# Substitutions in a minibinder against a TlpA family protein disulfide reductase

The target was a TlpA family protein disulfide reductase from the Bacteroidota/Chlorobiota group.

Target sequence: MIKPTTASRLNVLSHTFFVPFRSSAGFLLSLILIGSLTSCQNKEASFPGMNDPQAVLGGATFQTLDGEPVRLSDFEGQFVVVDFWETWCSPCMEVFPAMQELEDEYGDNFTMLAVNLGKVDDLETVKEFKENNPYTFAYLIDAKKAYDRFQVPGIPFKVMVGPDGQVLKAEMGSSGRQMDYNKVKTFYEETMN

Starting binder sequence: MLTDEEVQELFDKLSPEQKEKVKEYLGGQYQYLYDKAKNEKDPEKKQRYLKFLLEIIEFVKKQ

In silico complex, binder last:
Amino acid sequence: MIKPTTASRLNVLSHTFFVPFRSSAGFLLSLILIGSLTSCQNKEASFPGMNDPQAVLGGATFQTLDGEPVRLSDFEGQFVVVDFWETWCSPCMEVFPAMQELEDEYGDNFTMLAVNLGKVDDLETVKEFKENNPYTFAYLIDAKKAYDRFQVPGIPFKVMVGPDGQVLKAEMGSSGRQMDYNKVKTFYEETMN
Amino acid sequence: MLTDEEVQELFDKLSPEQKEKVKEYLGGQYQYLYDKAKNEKDPEKKQRYLKFLLEIIEFVKKQ
């Protein structure tokens, strides 16, 4: 009777026994590892039911801390990270040094926009944060509530935008400083090079 | 006007899985934000904290 079962399932090994495998066993292990890595990435970071980030950002106007309007179209030709945050958000604090490193590394080709939600934080809180932290990227306020239109529940929330104004990725959460750096760097280099 | 007791009661009624989602969406900061709200003397700032916490709780309940 059958049994094909054992070989493949138990199977980290999957049939070698006997089967020689030698290379079969090695191949199966490699394939499984590669497949696992690729299939598990960021499924939870994509948010089902999110509104189209291209549409939300296309109509958005943010403000500087002095009240001057800022639109995404002001950054044509650059790779832009629009990062939604508030001061109480611990994982947001891991994103900031990663984005500062990338902005320092790529200069005029990379812009980080740190867009405060204005939900818990008020303007004075954001000004104080800027004064007390070393970051040189742009601090903005979401005065017109563009964040709410995405229909995502949490922060950090990043939207990566290419030099033609097209949204490349929208991602909720942080994977830690080093991983956040690596992911955004990869998108930058695939887009800009 | 929301009170911190009302928000805590709504959170306490969540299932364990729902509480974990609230924690995840707030970056682990539910208790921190709740304590800030509870200790906030300015009523308008207190409402900012409480309204945001309620927004996330209600979002999770509708999942």
């Amino acid at each position: 009777m059958i049994k094909p079962t054992t070989a493949s399932r138990l199977n980290v090994l999957s049939h070698t026994f006997f089967v020689p495998f030698r290379s079969s066993a090695g191949f199966l292990l490699s394939l499984i590892l590669i497949g696992s890595l690729t299939s598990c990435q960021n499924k939870e970071a994509s948010f089902p039911g999110m509104n189209d980030p291209q549409a939300v950002l296309g109509g958005a106007t943010f403000q500087t801390l002095d009240g001057e309007p800022v639109r995404l179209s002001d950054f044509e030709g650059q790779f832009v990270v629009v990062d939604f945050w508030e001061t109480w958000c611990s994982p947001c604090m891991e994103v900031f040094p990663a984005m500062q490193e990338l902005e320092d590394e790529y200069g005029d080709n990379f812009t980080m926009l740190a867009v405060n939600l204005g939900k818990v934080d008020d303007l004075e809180t954001v000004k104080e944060f800027k004064e007390n932290n070393p970051y040189t990227f742009a601090y903005l306020i979401d005065a017109k509530k563009a964040y709410d239109r995405f229909q995502v529940p949490g922060i950090p929330f990043k939207v990566m935008v290419g030099p033609d104004g097209q949204v490349l990725k929208a991602e909720m959460g942080s994977s830690g400083r080093q991983m956040d750096y690596n992911k955004v760097k990869t998108f930058y280099e695939e887009t800009m090079n | 006007m929301l009170t911190d007791e009302e928000v805590q009661e709504l959170f306490d009624k969540l299932s364990p899985e729902q509480k974990e989602k609230v924690k995840e969406y707030l970056g682990g900061q539910y208790q921190y934000l709740y304590d800030k709200a509870k200790n906030e003397k300015d009523p308008e700032k207190k409402q900012r904290y409480l309204k945001f916490l309620l927004e996330i709780i209600e979002f999770v309940k509708k999942q």

Every structure and binding outcome described here was predicted by computation, and none was measured.

## The surface around target W88 and V120

The first variant, Q29E with K36R and F52Y, was predicted to reduce affinity greatly compared with the starting design, which served as the parent sequence. Binder Q29, in helix 3, had rested against target W88 and hydrogen-bonded to its backbone and to target S90. Binder F52, in helix 4, had lain against target W88, K119 and V120, while binder K36, in helix 3, had no consistent partner. The variant could not be placed reliably on the target, and this result alone did not show which substitution was responsible.

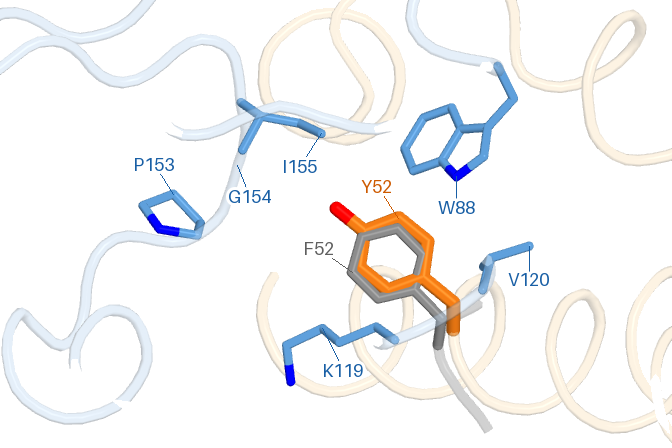
Binder F52Y is shown with target W88, K119, V120 and P153, with the old side chain in gray, the new one in orange and the target residues in blue. In every panel, a dashed line is a polar contact in that particular model; the text follows the consensus of the predictions, so the two can differ.

For Q29E with K36R, the computed verdict was strongly destabilizing for binding. Keeping binder F52 did not restore a well-defined complex, so the tyrosine was not needed for the loss.

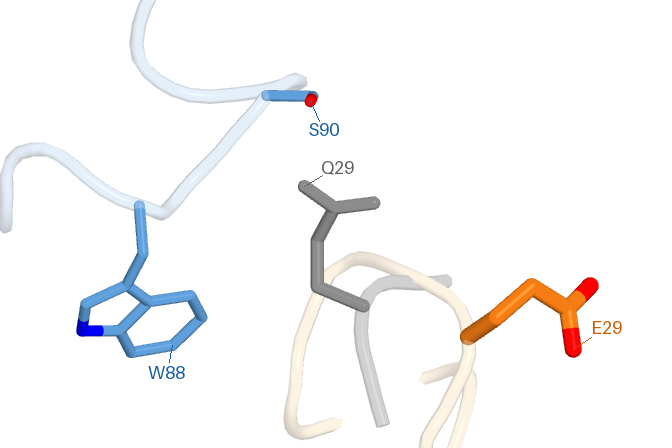
Binder Q29E is shown with target W88 and S90, with the variant superimposed on the parent's pose.

In our computational screen, L26V with R48V and Y49L was predicted to weaken binding severely. Binder L26, in helix 2, had contacted target W88, and binder Y49, in helix 4, had contacted target V120. The neighboring R48 had lain along target V120 and D122 while hydrogen-bonding to the backbone of target G118, K119 and D121. No dependable binding mode remained. Valine has neither the reach nor the side-chain donors of arginine, a plausible cause, although all three side chains became smaller at once.

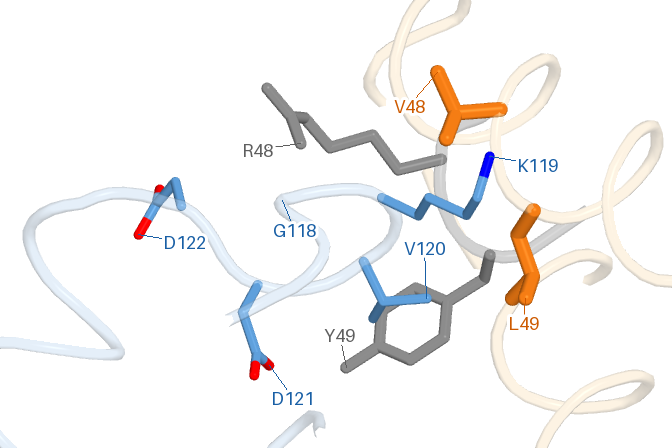
Binder R48V and Y49L are shown beside target residues G118 through D122.

Q29E with F52Y, compared with the parent sequence, was predicted to reduce affinity greatly. The binder's position was again uncertain, this time with K36 intact. The one change common to this variant and the first two was the replacement of the glutamine facing target W88 and S90.

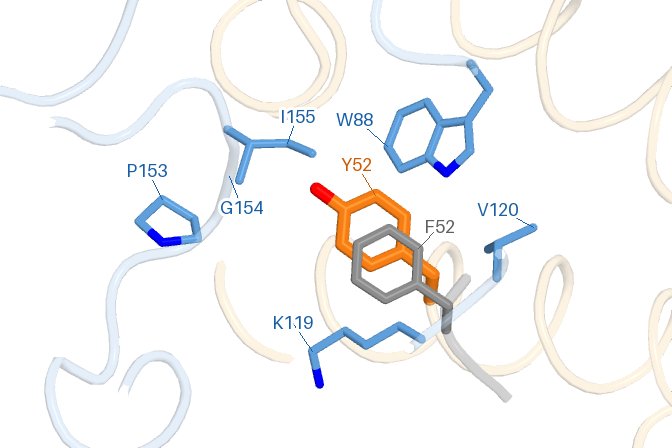
Binder F52Y is shown with target W88, K119, V120 and P153 through I155.

Q29E alone was computed to be strongly destabilizing for binding. It was sufficient to leave the complex without a reliable arrangement. Glutamate is nearly the same shape as glutamine, but its charged carboxylate cannot donate a hydrogen bond. The site at target W88 and S90 therefore probably needed the amide's donor, tolerated a partly buried charge poorly, or both. The starting design remained the parent sequence.

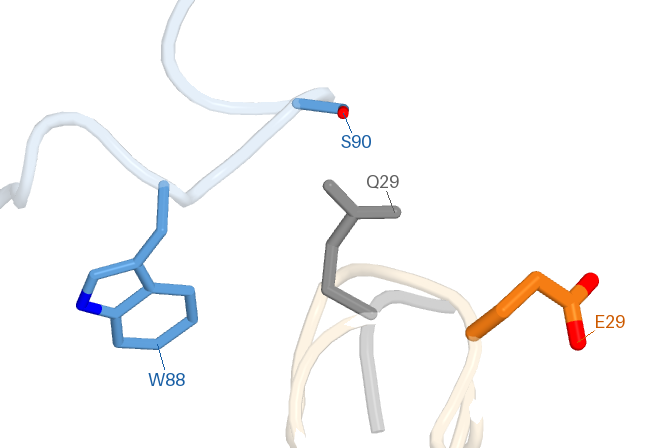
Binder Q29E is shown beside target W88 and S90.

In our screen, E6Q with K36R and F52Y was predicted to strengthen binding. Binder position 6, in helix 1, had no persistent contact before or after, while the new R36 grazed target W88 and V120. Binder Y52 kept the contacts of phenylalanine with target W88, K119 and V120, suggesting that the site had room for a hydroxyl on the ring.

Binder R48 also shifted. It gained a salt bridge to target D122, contact with K119 and a hydrogen bond to the V120 backbone, while giving up its packing against V120 and its bonds to the G118 and D121 backbones. The improvement could not be assigned to one substitution, and all three entered the parent sequence.

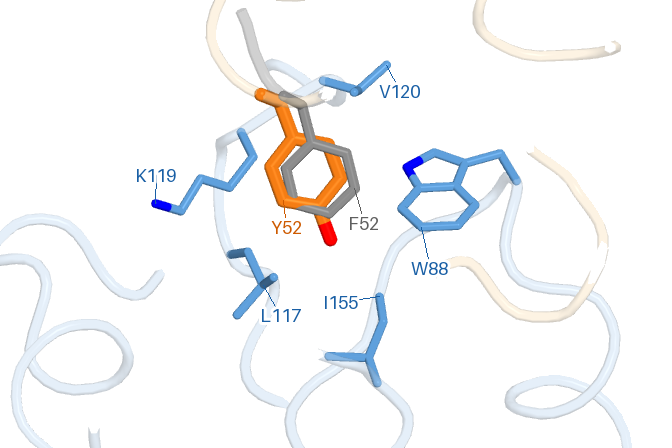
Binder F52Y is shown with target W88, L117, K119, V120 and I155.

## The W88 site and the binder's periphery

D12N with Q29E and K62S, compared with the new parent sequence, was predicted to reduce affinity sharply. Neither binder D12, in helix 1, nor K62, in helix 4, had engaged the target consistently. The absence of a credible complex was most simply explained by Q29E, which had already produced that result alone.

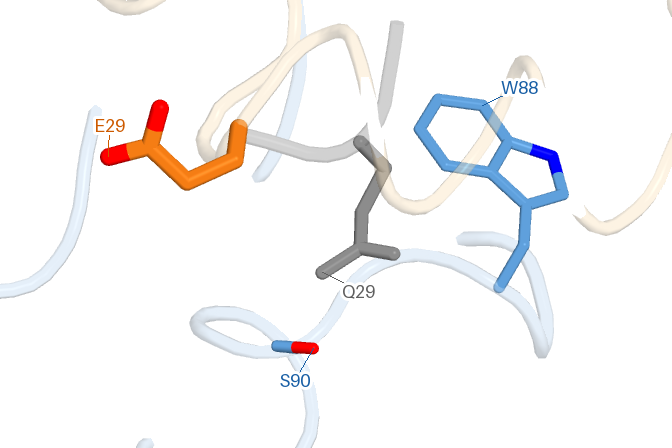
Target W88 and S90 are shown next to binder Q29E.

For L10K, the computed verdict was approximately neutral for binding. Neither leucine nor lysine at this helix 1 position made lasting contact with the target, which probably explained why so large a chemical change mattered so little. The substitution was not carried forward.

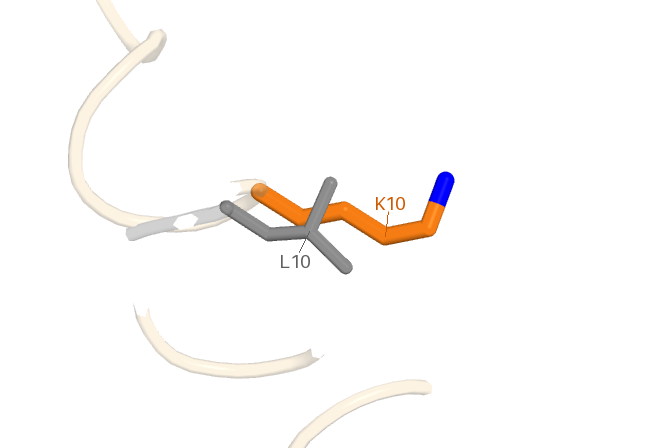
Binder L10K is shown, with no target residue close enough to be drawn.

Our screen predicted that Q29D with R36W would weaken binding severely. The variant had no well-supported position on the target. Aspartate carries the same charge as glutamate on a shorter side chain, so it was probably also a poor partner for target W88 and S90. A bulky tryptophan where binder R36 had only brushed target W88 and V120 may have added crowding, but its effect was not isolated.

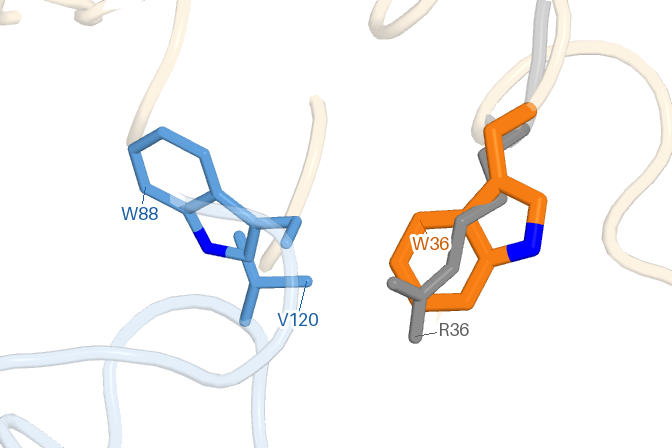
Binder R36W is shown with target W88 and V120, with the variant superimposed on the parent's pose.

L26K with L33F and E55G was predicted to reduce affinity far below that of the parent sequence. Both binder leucines had lain against target W88, with L33, in helix 3, also reaching target V120. Binder E55, in helix 4, had formed a salt bridge with target K119. The variant, which gave no trustworthy complex, put a charge into one hydrophobic contact, enlarged another, and replaced the acid with a residue that tends to loosen helices. Any of these could have contributed.

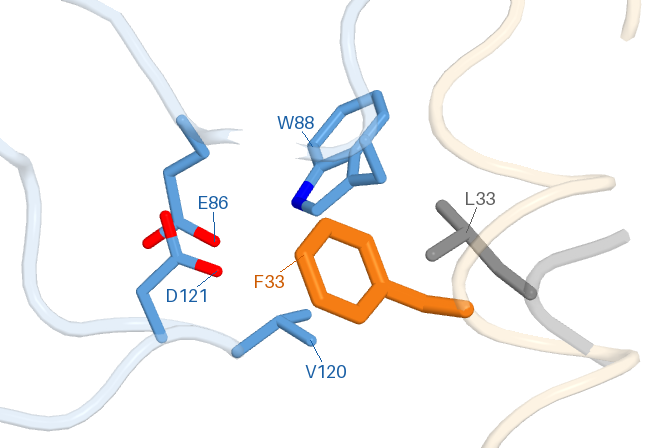
Binder L33F is shown with target E86, W88, V120 and D121, with the variant overlaid on the parent's pose.

K61A was computed to be stabilizing for binding and joined the parent sequence. This position, near the end of helix 4, had no regular target partner as either residue. Elsewhere, binder R48 regained hydrogen bonds to the backbone of target G118 and D121, and lost its contact with target K119 and its salt bridge to D122. Alanine favors helices and may have steadied this one, but the contacts did not directly explain the gain.

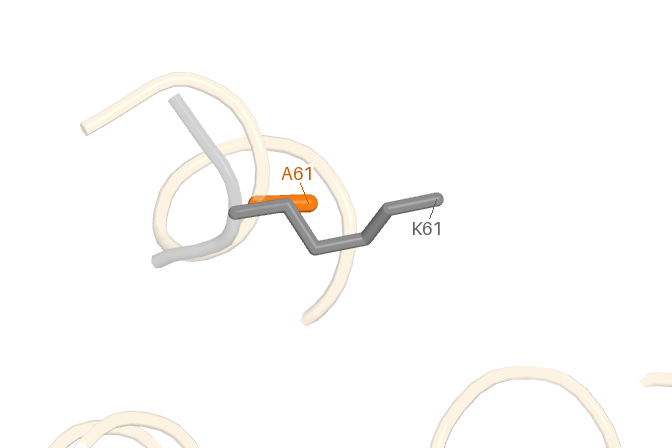
Binder K61A is shown without target residues, as none lay near enough to be drawn.

## The target loops at P153 and G118 to D122

In our computational screen, Y25M was predicted to weaken binding greatly. Binder Y25, in helix 2, had spanned target P153 and M172, whereas methionine reached only P153. Binder F59 also lost its contact with target F47. The broad, rigid tyrosine ring probably covered this nonpolar patch better than a narrow, flexible chain could.

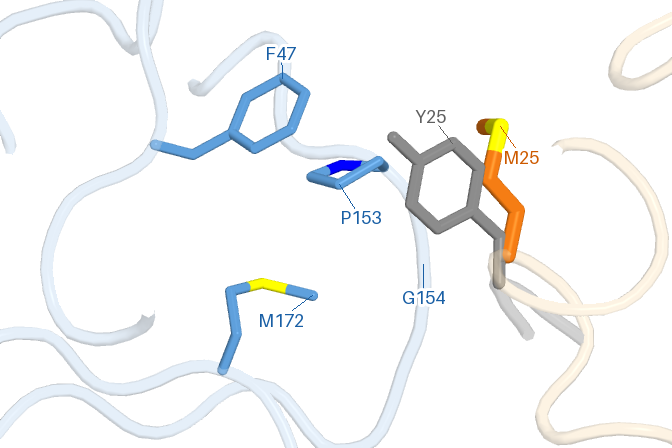
Binder Y25M is shown with target F47, P153, G154 and M172.

Y25I with Y32F and R48Y, compared with the parent sequence, was predicted to reduce affinity severely. No reliable bound arrangement emerged. Isoleucine removed the ring facing target P153 and M172, and tyrosine at binder position 48 was unlikely to reproduce arginine's bonds to the backbone of target G118, K119 and D121. Y32F, in helix 3, preserved the ring that had met target W88 and was chemically the mildest change, although the effects could not be separated.

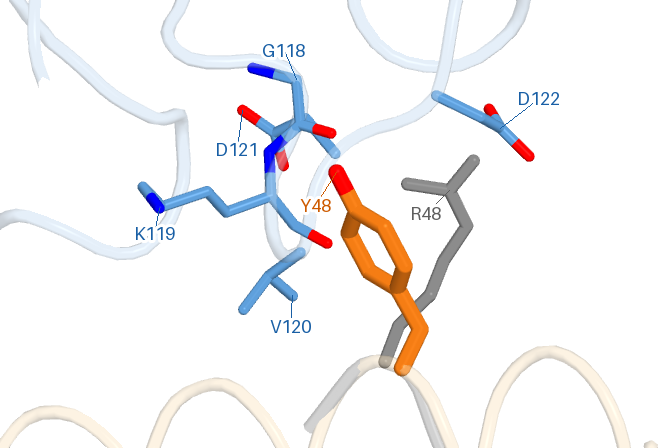
Binder R48Y is shown with target G118 through D122, with the variant superimposed on the parent's pose.

For Y32I with R48E, the computed verdict was strongly destabilizing for binding. Binder I32 no longer held target W88. Binder E48 touched target K119 but lacked arginine's backbone hydrogen bonds and its contact with target V120. A carboxylate probably suited this loop poorly, given its backbone carbonyls and the acidic D121 and D122.

The changes spread across the interface, with binder L26 losing target W88 and binder Y52 losing target V120. New contacts from binder Y25, Q29 and R36 to target F47, P91 and W88, respectively, evidently did not compensate.

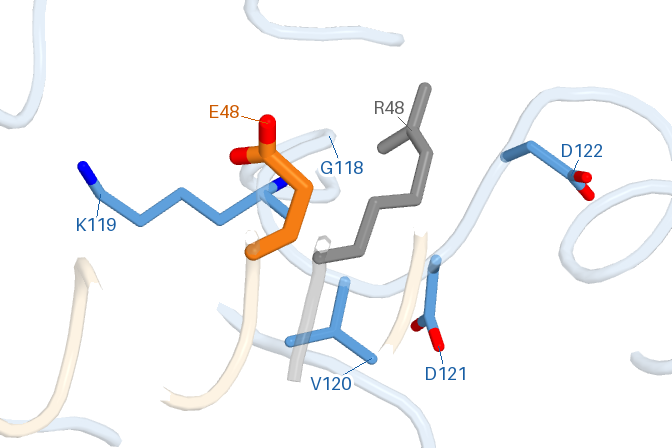
Binder R48E is shown beside target G118, K119, V120, D121 and D122.

In our screen, Y49T with I56V was predicted to strengthen binding. Both substitutions made helix 4 side chains smaller. Binder T49 only skimmed target V120, against which the tyrosine had rested, and binder position 56 stayed in marginal contact with target P153. Binder R48 lost its hydrogen bond to the backbone of target K119. These contacts offered no explanation for the improvement, and neither substitution was tested alone. Both were carried into the parent sequence.

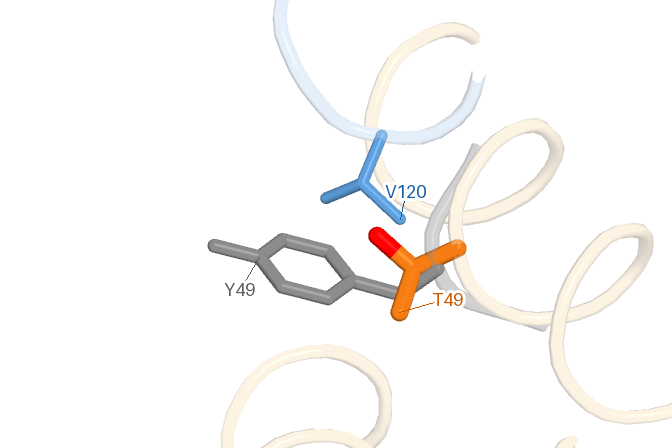
Binder Y49T is shown with target V120.

Y25M with Y32I and K45H, compared with this parent sequence, was predicted to reduce affinity greatly. Binder H45, in helix 4, formed a hydrogen bond to target D122, which lysine had scarcely reached. However, binder M25 lost target M172, binder I32 lost target W88, and binder F59 separated from target F47. The missing aromatic contacts probably outweighed any benefit from the histidine.

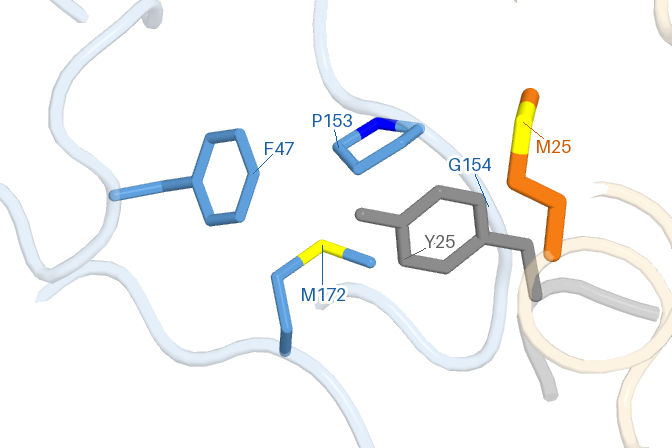
Target F47, P153, G154 and M172 are shown around binder Y25M.

Y25M alone, now in the parent sequence carrying T49 and V56, was computed to be destabilizing for binding, though less severely than before. Methionine again kept target P153 and lost M172, but this time it also contacted target G154 and formed a backbone-to-backbone hydrogen bond with target I155. These additions may have softened the loss of the ring. Tyrosine was favored in both backgrounds and was retained.

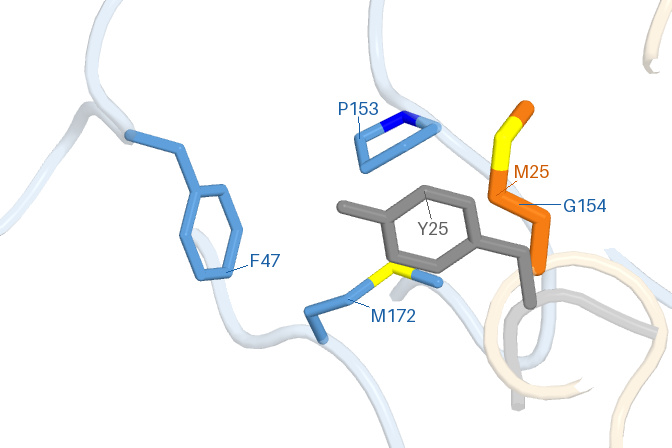
Binder Y25M is shown beside target F47, P153, G154 and M172.

Our screen predicted that G27M with R36V and F59M would weaken binding greatly. Binder M27, in the loop after helix 2, made fuller contact with target P91 than glycine had, while V36 lost arginine's light touch on target W88 and V120. Binder M59, in helix 4, kept target P153 but exchanged F47 for V152. In addition, binder Y25 lost target M172, and binder Q29 lost its hydrogen bond to target S90. Replacing a flexible loop glycine or an aromatic ring may have shifted how the binder sat, but no single cause was established. The parent sequence was kept.

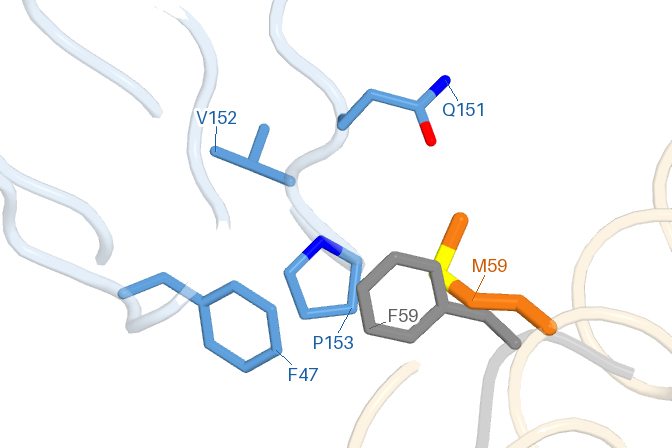
Binder F59M is shown with target F47, Q151, V152 and P153.

## The interface as a whole

The best design carried E6Q, K36R, Y49T, F52Y, I56V and K61A. It was predicted to bind far better than the starting design, and its interface was modeled with confidence.

Final binder sequence: MLTDEQVQELFDKLSPEQKEKVKEYLGGQYQYLYDRAKNEKDPEKKQRTLKYLLEVIEFVAKQ

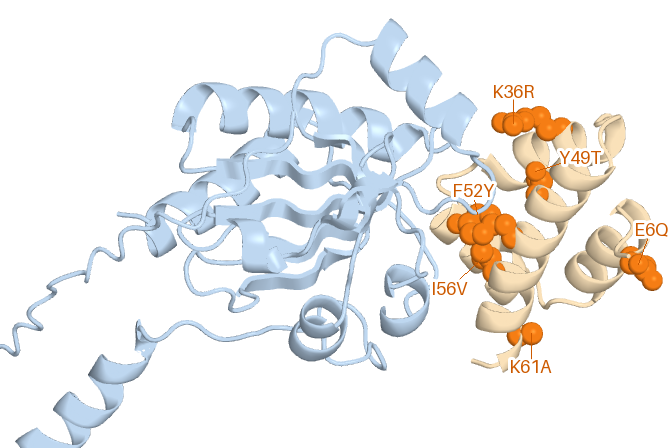
The whole final complex is shown with the target in pale blue, the binder in pale orange and the side chains that differ from the start as orange spheres.

The predictions favored a binder that surrounded target W88 with nonpolar and aromatic side chains, here L26, Y32, L33 and Y52, and placed a neutral glutamine at position 29 to hydrogen-bond with the W88 backbone and target S90. At a second patch they favored aromatic rings, with binder Y25 against target P153 and M172, and binder F59 against target F47 and P153. Single substitutions supported Q29 and Y25 directly, whereas the other preferences rested on contacts and combined changes.

Along the target loop from G118 to D122, the predictions favored arginine at binder position 48. Its partners varied between models, often including the loop backbone, and in the final complex it formed a salt bridge with target D122. Binder E55 supplied an acid for target K119, despite lying near the like charge of target D148.

The predictions argued against an acid at binder position 29 and methionine at position 25. With less certainty, they also disfavored replacing R48 or removing the rings at positions 32 and 59. The variants with predicted gains kept this central chemistry and combined it with conservative substitutions, or with smaller side chains at or beyond the edge of the interface.